The binder covers a mostly β-strand surface of an AraC-type arabinose-binding/dimerisation domain-containing protein, where a tryptophan and several aliphatic side chains lie between glutamates and a cluster of arginines. The binder is an antibody Fv, numbered sequentially along each chain.

Target: MRWDELRGSREDRPTLMIKKLIRFLGCVVQIHKFAAADREGCFHTHPAWALRVVLWGGYVEETGCGRWRVWFPGRIGIVRPSYEHRIAGLMNGKSSWSLWVRGPKVAPIKLRGY

Starting design: VH: QVQLQESGPGLVAPSQSLSITCTVSGFSLTDYFVNWVRQPPGKGLEWLGMIRYEGTTAYNSALKSRLSISKDNSKSQVFLKMNSLHTDDTARYYCARSILLPLDYWGQGTTLTVSS VL: DIVLTQSPASLSASVGETVTITCRASGNADGVLAWYQQKQGKSPQLLVYYANRLEDGVPSRFSGSGSGTQYSLKINSLQPDDFGSYYCQHQDAKQGTFGGGTKLEIK

Modelled complex:
Amino acid sequence: MRWDELRGSREDRPTLMIKKLIRFLGCVVQIHKFAAADREGCFHTHPAWALRVVLWGGYVEETGCGRWRVWFPGRIGIVRPSYEHRIAGLMNGKSSWSLWVRGPKVAPIKLRGY
Amino acid sequence: QVQLQESGPGLVAPSQSLSITCTVSGFSLTDYFVNWVRQPPGKGLEWLGMIRYEGTTAYNSALKSRLSISKDNSKSQVFLKMNSLHTDDTARYYCARSILLPLDYWGQGTTLTVSS
Amino acid sequence: DIVLTQSPASLSASVGETVTITCRASGNADGVLAWYQQKQGKSPQLLVYYANRLEDGVPSRFSGSGSGTQYSLKINSLQPDDFGSYYCQHQDAKQGTFGGGTKLEIK
């Protein structure tokens, strides 16, 4: 499978792989594969609101204030542009796959610790 | 196979300092967290702190002023230091591995007795 | 900081019974909760992680459940080997916390 974007807070491998499926009215339906945890202290925000749906694997996120949240398969959530987080771990140690429905871009991505 | 083993002084006088070493094998300290947990005789488990794979630390807020955790990745060793010991610090001290949650492998523990 | 209140503190039950141990968090633990068994004189052993995932090698008669602030460990068809102490645990980036423990004694 060819990926449209590879992103990472790690030097040795990408942490997030993105495949864009559908574009409609500024919204983009994407597949996200988290392949590794973000480095400790590397947080980001988002350019748009988004809907996330965990499809397989699952992950733990760390919020900007240090809380951990478990995203098991089947969990659905809304992401606001100002939401700051990192992928802190993968529940199966290998990968986690999510559907990501990104709305129109309304803000810059802010990075902390990169 | 994953192993963790604690070694410490066994008996220490009050007001002195403690140093316990956790020696690990079967995994790299750059890939996992190591946590310190203690258990006073007949009592429950108390989390003391952790050192993350990149070397940052977090400590039990009630004990933070007396604790220091460090590691040497090349020697596969994690160190717990505790200052100003008192008899309430008598306990079995464990090191345990995690990425985040859970503590999937534990050492056998080493007993510290604080007594004059 | 999240505080875990575990109940009951002690419990006696017969072989073959089903028992449930509870763990209440003072704030939303968001499924970041593990359960450990500690037999007398031994190190704790992981049973359940992320609230409901069973560690490899743990008998299927153990199960975890819960979300938010309320979590449970259930042991079906209690065996003699199950007696000991049980602890719940929560963790975040700054603090780790154990429940006070539950001592399970076989009648």
């Amino acid at each position: 499978m060819r990926w449209d974007e590879l992103r990472g807070s790690r030097e040795d491998r990408p942490t997030l792989m993105i495949k864009k499926l559908i574009r409609f009215l500024g919204c983009v339906v994407q597949i996200h594969k988290f392949a590794a945890a973000d480095r400790e202290g590397c947080f980001h925000t988002h350019p748009a609101w988004a809907l996330r749906v965990v499809l397989w694997g699952g992950y733990v996120e760390e919020t900007g204030c240090g809380r951990w949240r478990v995203w098991f398969p089947g969990r659905i959530g809304i992401v606001r542009p100002s939401y700051e987080h990192r992928i802190a771990g993968l529940m199966n140690g290998k990968s986690s796959w999510s559907l990501w429905v990104r709305g129109p871009k309304v803000a810059p991505i802010k990075l902390r610790g990169y | 196979q994953v192993q963790l083993q604690e070694s410490g002084p066994g008996l220490v006088a009050p007001s002195q300092s403690l140093s316990i070493t956790c020696t690990v094998s079967g995994f790299s300290l750059t890939d996992y967290f190591v946590n310190w947990v203690r258990q006073p005789p007949g009592k429950g488990l108390e989390w003391l702190g952790m050192i993350r794979y990149e070397g940052t630390t977090a400590y039990n807020s009630a004990l933070k002023s007396r604790l220091s955790i460090s590691k040497d990745n090349s020697k596969s060793q994690v160190f717990l230091k505790m200052n100003s010991l008192h008899t309430d610090d008598t306990a079995r001290y464990y090191c345990a591995r995690s990425i985040l949650l859970p503590l999937d492998y534990w050492g056998q523990g080493t007993t510290l007795t604080v007594s004059s | 900081d999240i505080v875990l209140t575990q109940s009951p503190a002690s419990l006696s039950a017969s072989v073959g019974e089903t028992v449930t141990i509870t763990c209440r968090a003072s704030g939303n633990a968001d499924g970041v909760l593990a359960w450990y068994q500690q037999k007398q004189g031994k190190s704790p052993q992981l049973l359940v992680y992320y609230a409901n995932r069973l560690e490899d090698g743990v008998p299927s008669r153990f199960s975890g459940s819960g979300s938010g602030t309320q979590y449970s460990l259930k042991i079906n068809s209690l065996q003699p080997d199950d007696f000991g102490s049980y602890y719940c645990q929560h963790q975040d980036a700054k603090q780790g916390t154990f429940g006070g423990g539950t001592k399970l004694e076989i009648k």

At the start, CDR-H2 meets target Glu40, CDR-H3 and the light chain surround target Trp68, and light-chain aspartates pair with target Arg67, Arg69 and Arg75. All structures and binding effects are computed, not measured, and may be mistaken. Each variant is compared with the reference, the best design so far.

## Variant 1

Leucines go in place of heavy-chain Tyr53 and Glu54, and predicted affinity improves over the starting design. In CDR-H2, Tyr53 only grazes the target, while Glu54 lies against target Arg39 and Glu40. Both leucines pack against Glu40 and hydrogen-bond to it through their backbones. Removing an acid beside an acid may help, though neither swap is tested alone. Both carry forward.

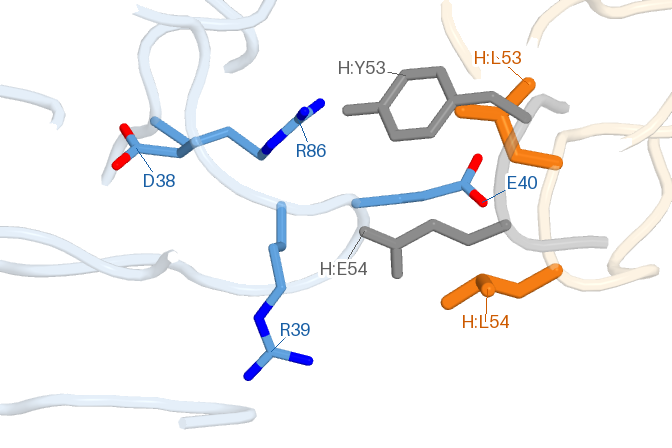
Leucines in place of heavy-chain Tyr53 and Glu54 near target Arg39 and Glu40, with old side chains gray, new ones orange and target residues blue. These views use one predicted model apiece and draw its polar contacts as dashes; a bond that most other predictions lack is treated as absent in the text.

## Variant 2

With isoleucine in place of light-chain Gln91 and tyrosine in place of Ala93, the modelled interaction is greatly weakened. In the reference, both CDR-L3 residues rest on target Trp68, and Ala93 shares a backbone hydrogen bond with target Gly66. Such a close approach may leave no room for a ring, but the variant cannot be placed reliably.

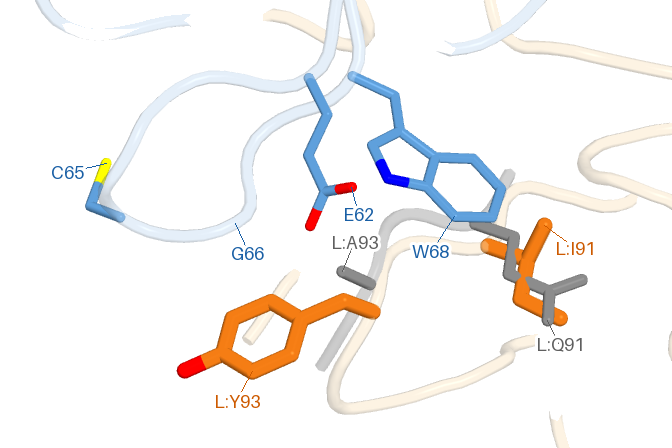
Isoleucine and tyrosine in place of light-chain Gln91 and Ala93, near target Gly66 and Trp68.

## Variant 3

With tryptophan in place of light-chain Ala93 and aspartate in place of Gln95, the binder is expected to fall far short of the reference. No dependable pose emerges. Gln95 only brushes target Arg67, so bulk at position 93, against target Gly66, is the likelier cause.

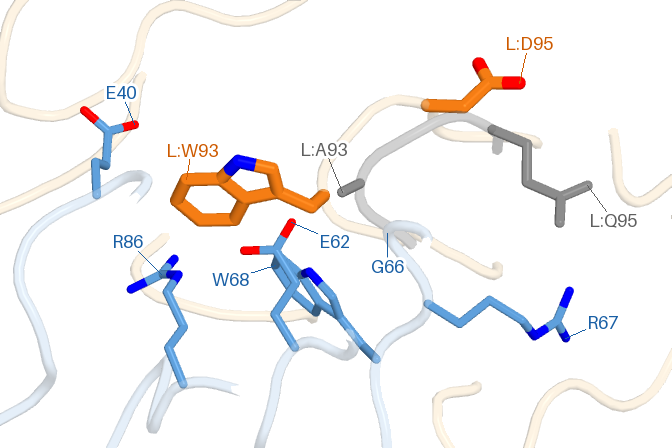
Tryptophan and aspartate in place of light-chain Ala93 and Gln95, near target Gly66, Arg67 and Trp68.

## Variant 4

By prediction, glycine in place of light-chain Ala29 and valine in place of Ala93 appear to compromise binding severely. Ala29, in CDR-L1, hardly reaches target Arg67 and Trp68, and the new pose is uncertain. Every enlargement of Ala93 so far accompanies a large loss, suggesting a tight space, although each has a companion swap.

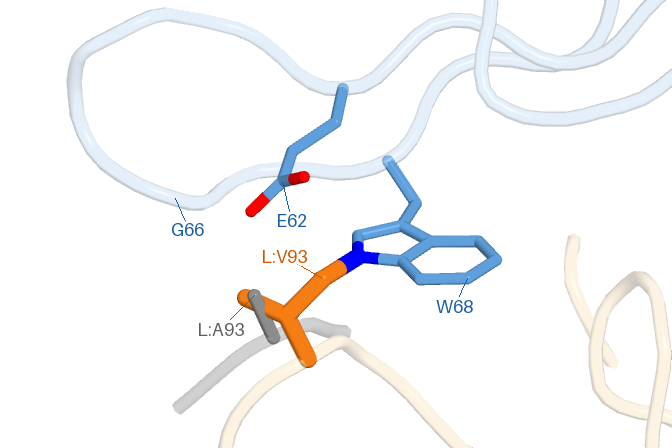
Valine in place of light-chain Ala93, near target Glu62, Gly66 and Trp68.

## Variant 5

Tyrosine goes in place of heavy-chain Leu101, with phenylalanine, glutamate and glycine in place of light-chain Gly31, Val32 and Asp92. Predicted affinity declines steeply. Leu101 and Gly31 make only glancing contact, but Val32 sits against target Trp68 and Arg69, and Asp92 forms a salt bridge with target Arg67. Burying a charge and deleting that bridge could both hurt, though no reliable structure confirms this.

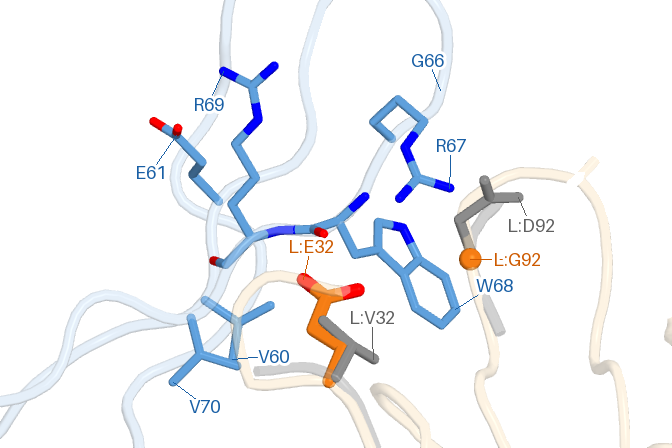
Glutamate and glycine in place of light-chain Val32 and Asp92, laid onto the reference pose near target Arg67, Trp68 and Arg69.

## Variant 6

With proline in place of heavy-chain Leu53, the computed interaction is weakened. Leucine's packing and backbone hydrogen bond to target Glu40 give way to a faint contact. Proline has no amide hydrogen to donate, which plausibly explains the loss.

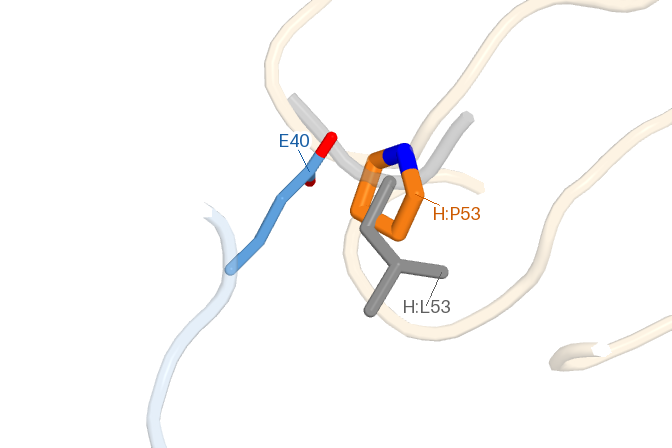
Proline in place of heavy-chain Leu53, beside target Glu40.

## Variant 7

With tyrosine in place of heavy-chain Phe33 and arginine in place of Leu53, the binder is expected to track the reference closely. Tyr33, in CDR-H1, stays on target Trp68 and adds a hydrogen bond to target Glu40. Arg53 gives up leucine's hold on Glu40 and brings positive charge near target Arg86. Gain and loss may cancel, and neither swap is kept.

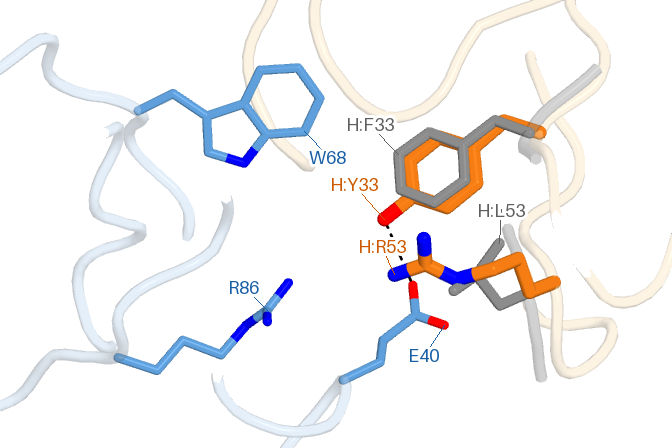
Tyrosine and arginine in place of heavy-chain Phe33 and Leu53, near target Glu40, Trp68 and Arg86.

## Variant 8

In the model, asparagine in place of heavy-chain Leu100 appears to boost binding. The CDR-H3 leucine touches target Val60, Trp68 and Ala88. Asparagine keeps the latter two and hydrogen-bonds to the Ala88 backbone, which a leucine side chain cannot do. Heavy-chain Arg52 also gains a salt bridge to target Glu62, while nearing target Arg86. Either new bond may contribute, and this variant becomes the reference.

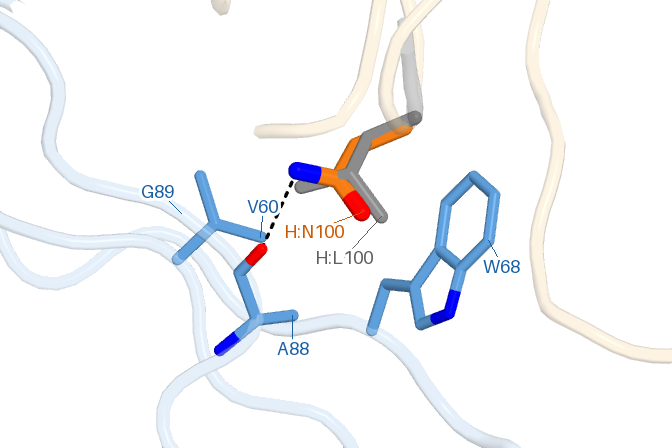
Asparagine in place of heavy-chain Leu100, near target Val60, Trp68 and Ala88.

## Variant 9

Lysine, glycine and methionine go in place of heavy-chain Arg52, Leu54 and Leu101, with arginine in place of light-chain Tyr50. Predicted affinity drops sharply. The swaps disturb both the CDR-H2 hold on target Glu40 and Glu62 and the CDR-L2 ring covering target Val60, Val70 and Met91. That nonpolar patch probably suits arginine poorly, but without a trustworthy pose the cause stays open.

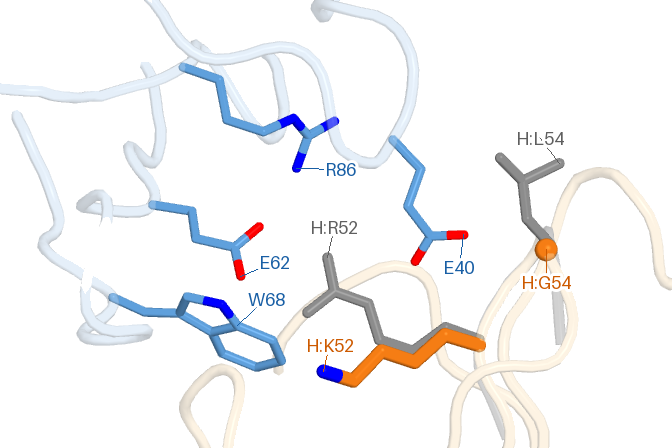
Lysine and glycine in place of heavy-chain Arg52 and Leu54, laid onto the reference pose near target Glu40 and Glu62.

## Variant 10

With glycine in place of heavy-chain Leu101, and threonine, leucine and threonine in place of light-chain Asp30, Gly31 and Asp92, the modelled interaction is much weaker. In the reference, Asp30 pairs with target Arg67, Arg69 and Arg75, and Asp92 lies against Arg67. The variant finds no convincing placement, perhaps because threonines cannot balance this positive cluster.

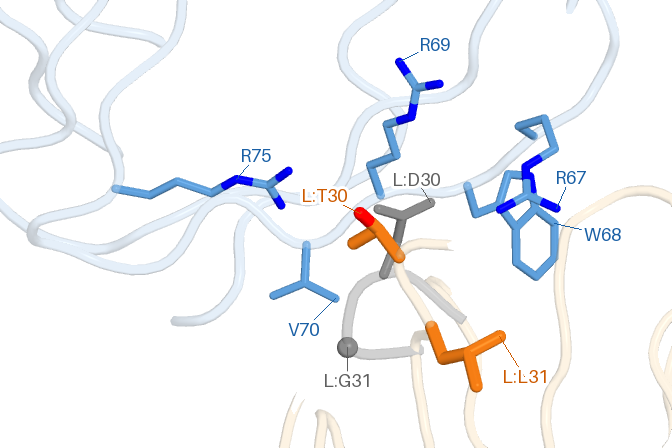
Threonine and leucine in place of light-chain Asp30 and Gly31, laid onto the reference pose near target Arg67, Arg69 and Arg75.

## Variant 11

As long as tyrosine stands in place of heavy-chain Arg52, the binder is expected to underperform the reference badly. The ring packs against target Glu40 and Trp68, but the salt bridges to target Glu40 and Glu62 vanish. Heavy-chain Asn100 and light-chain Asp30 also lose polar contacts. This single swap suggests that packing cannot replace positive charge here.

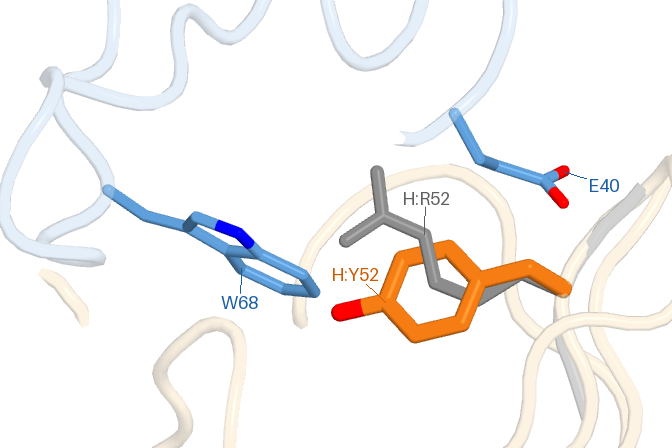
Tyrosine in place of heavy-chain Arg52 near target Glu40 and Trp68, with the reference laid onto the new pose.

## Variant 12

By prediction, glutamate in place of heavy-chain Phe33 and valine in place of light-chain Ala29 appear neutral. Glu33 retains little of the ring's contact with target Trp68, and position 29 stays marginal. Heavy-chain Arg52 loses its bridge to target Glu40, and heavy-chain Asn100 its bond to target Ala88. The contacts do not explain this tolerance, and the reference stands.

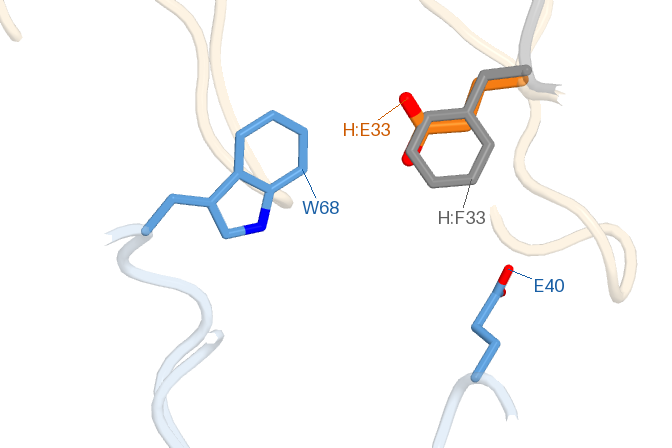
Glutamate in place of heavy-chain Phe33, near target Glu40 and Trp68.

## Variant 13

Valine goes in place of heavy-chain Arg52 and asparagine in place of light-chain Asp92, and predicted affinity falls far below the reference. Valine still touches target Glu40 but forms no salt bridges, while Asn92 only skims target Gly66, Arg67 and Trp68. The binder shifts, and light-chain Asn28 loses its backbone bond to Arg67. The removed charges may help to position the Fv.

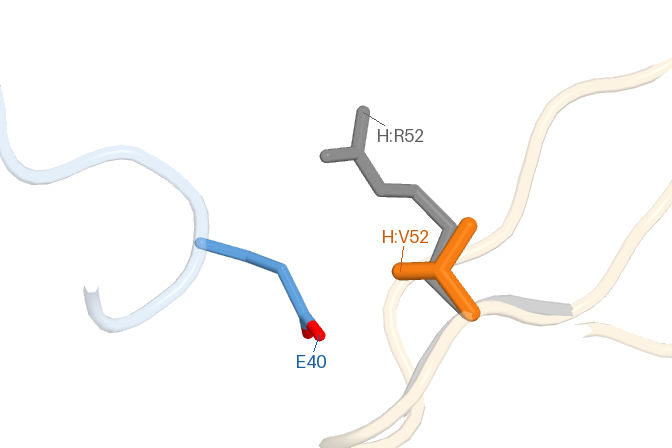
Valine in place of heavy-chain Arg52 beside target Glu40, with the reference laid onto the new pose.

## Variant 14

With isoleucines in place of heavy-chain Leu53 and Leu54, and tyrosine and glutamate in place of light-chain Gln91 and Asp92, the computed interaction is greatly weakened. Ile54 and Tyr91 preserve their predecessors' contacts. However, Ile53 nearly leaves target Glu40, Glu92 leaves target Arg67, and heavy-chain Arg52 loses both salt bridges. Branching and length seem to matter even when chemistry is conserved, though no swap is isolated.

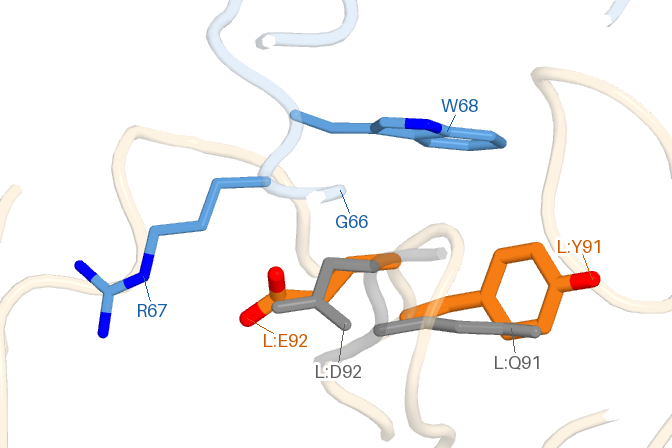
Tyrosine and glutamate in place of light-chain Gln91 and Asp92, near target Gly66, Arg67 and Trp68.

## Variant 15

With leucine in place of light-chain Asp92, the binder is expected to trail the reference by a wide margin. Aspartate fits against target Arg67 and Trp68, whereas the leucine variant has no reliable pose. Alongside the earlier replacements, including glutamate, this points to a need for a side chain that is both short and acidic.

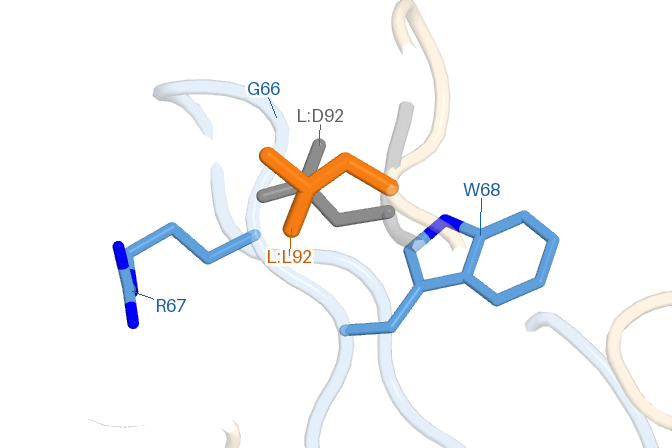
Leucine in place of light-chain Asp92, near target Gly66, Arg67 and Trp68.

## Variant 16

Glutamate and lysine go in place of heavy-chain Phe33 and Ile99, with valine and tyrosine in place of light-chain Ala29 and Gly31. Together they appear to boost predicted binding. Where Gly31 scarcely meets target Val70, Tyr31 packs against it and target Phe72. Heavy-chain Thr56 gains a hydrogen bond to target Glu40, while heavy-chain Asn100 loses its bond to target Ala88.

Glu33 and Val29 are neutral together in variant 12, and position 99 makes no steady contact before or after. Tyr31 is therefore the likeliest contributor, though an indirect effect of Lys99 remains possible. All four swaps are kept.

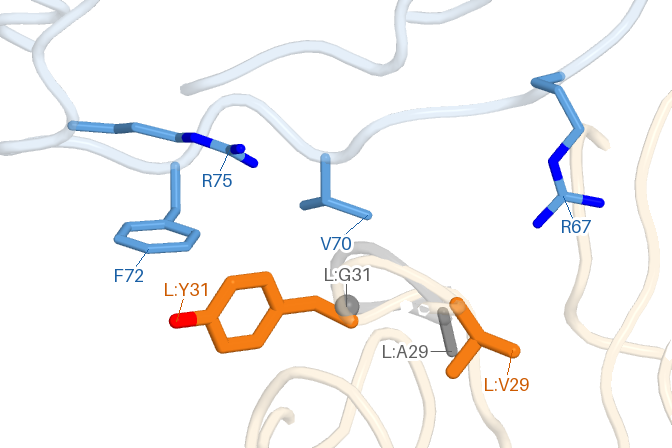
Valine and tyrosine in place of light-chain Ala29 and Gly31, near target Arg67, Val70 and Phe72.

## What the predictions favor

Variant 16, which inherits the swaps of variants 1 and 8, is the best design overall. Its interface is confidently modelled, and it is predicted to bind far better than the start.

Final design: VH: QVQLQESGPGLVAPSQSLSITCTVSGFSLTDYEVNWVRQPPGKGLEWLGMIRLLGTTAYNSALKSRLSISKDNSKSQVFLKMNSLHTDDTARYYCARSKNLPLDYWGQGTTLTVSS VL: DIVLTQSPASLSASVGETVTITCRASGNVDYVLAWYQQKQGKSPQLLVYYANRLEDGVPSRFSGSGSGTQYSLKINSLQPDDFGSYYCQHQDAKQGTFGGGTKLEIK

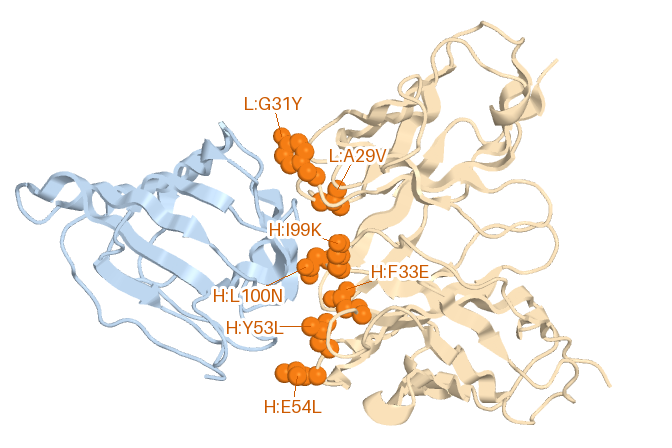
The final complex, with the target pale blue, the binder pale orange and side chains that differ from the start as orange spheres.

On the heavy chain, the predictions favor Arg52 facing target Glu40 and Glu62, followed by Leu53 and Leu54, whose backbones bond to Glu40. Asparagine is preferred to leucine at position 100, although its hydrogen bond does not persist.

On the light chain, they favor short acids at positions 30 and 92 beside the target's arginines, and a small Ala93 against target Gly66. Val32 and Gln91 rest on target Trp68, while Tyr31 and Tyr50 cover the nonpolar surface around target Val70. Apart from Asp92, these light-chain preferences rest on combined swaps.

The changes to avoid are removing the charge of heavy-chain Arg52 or light-chain Asp92, putting proline at heavy-chain position 53 and, probably, enlarging light-chain Ala93.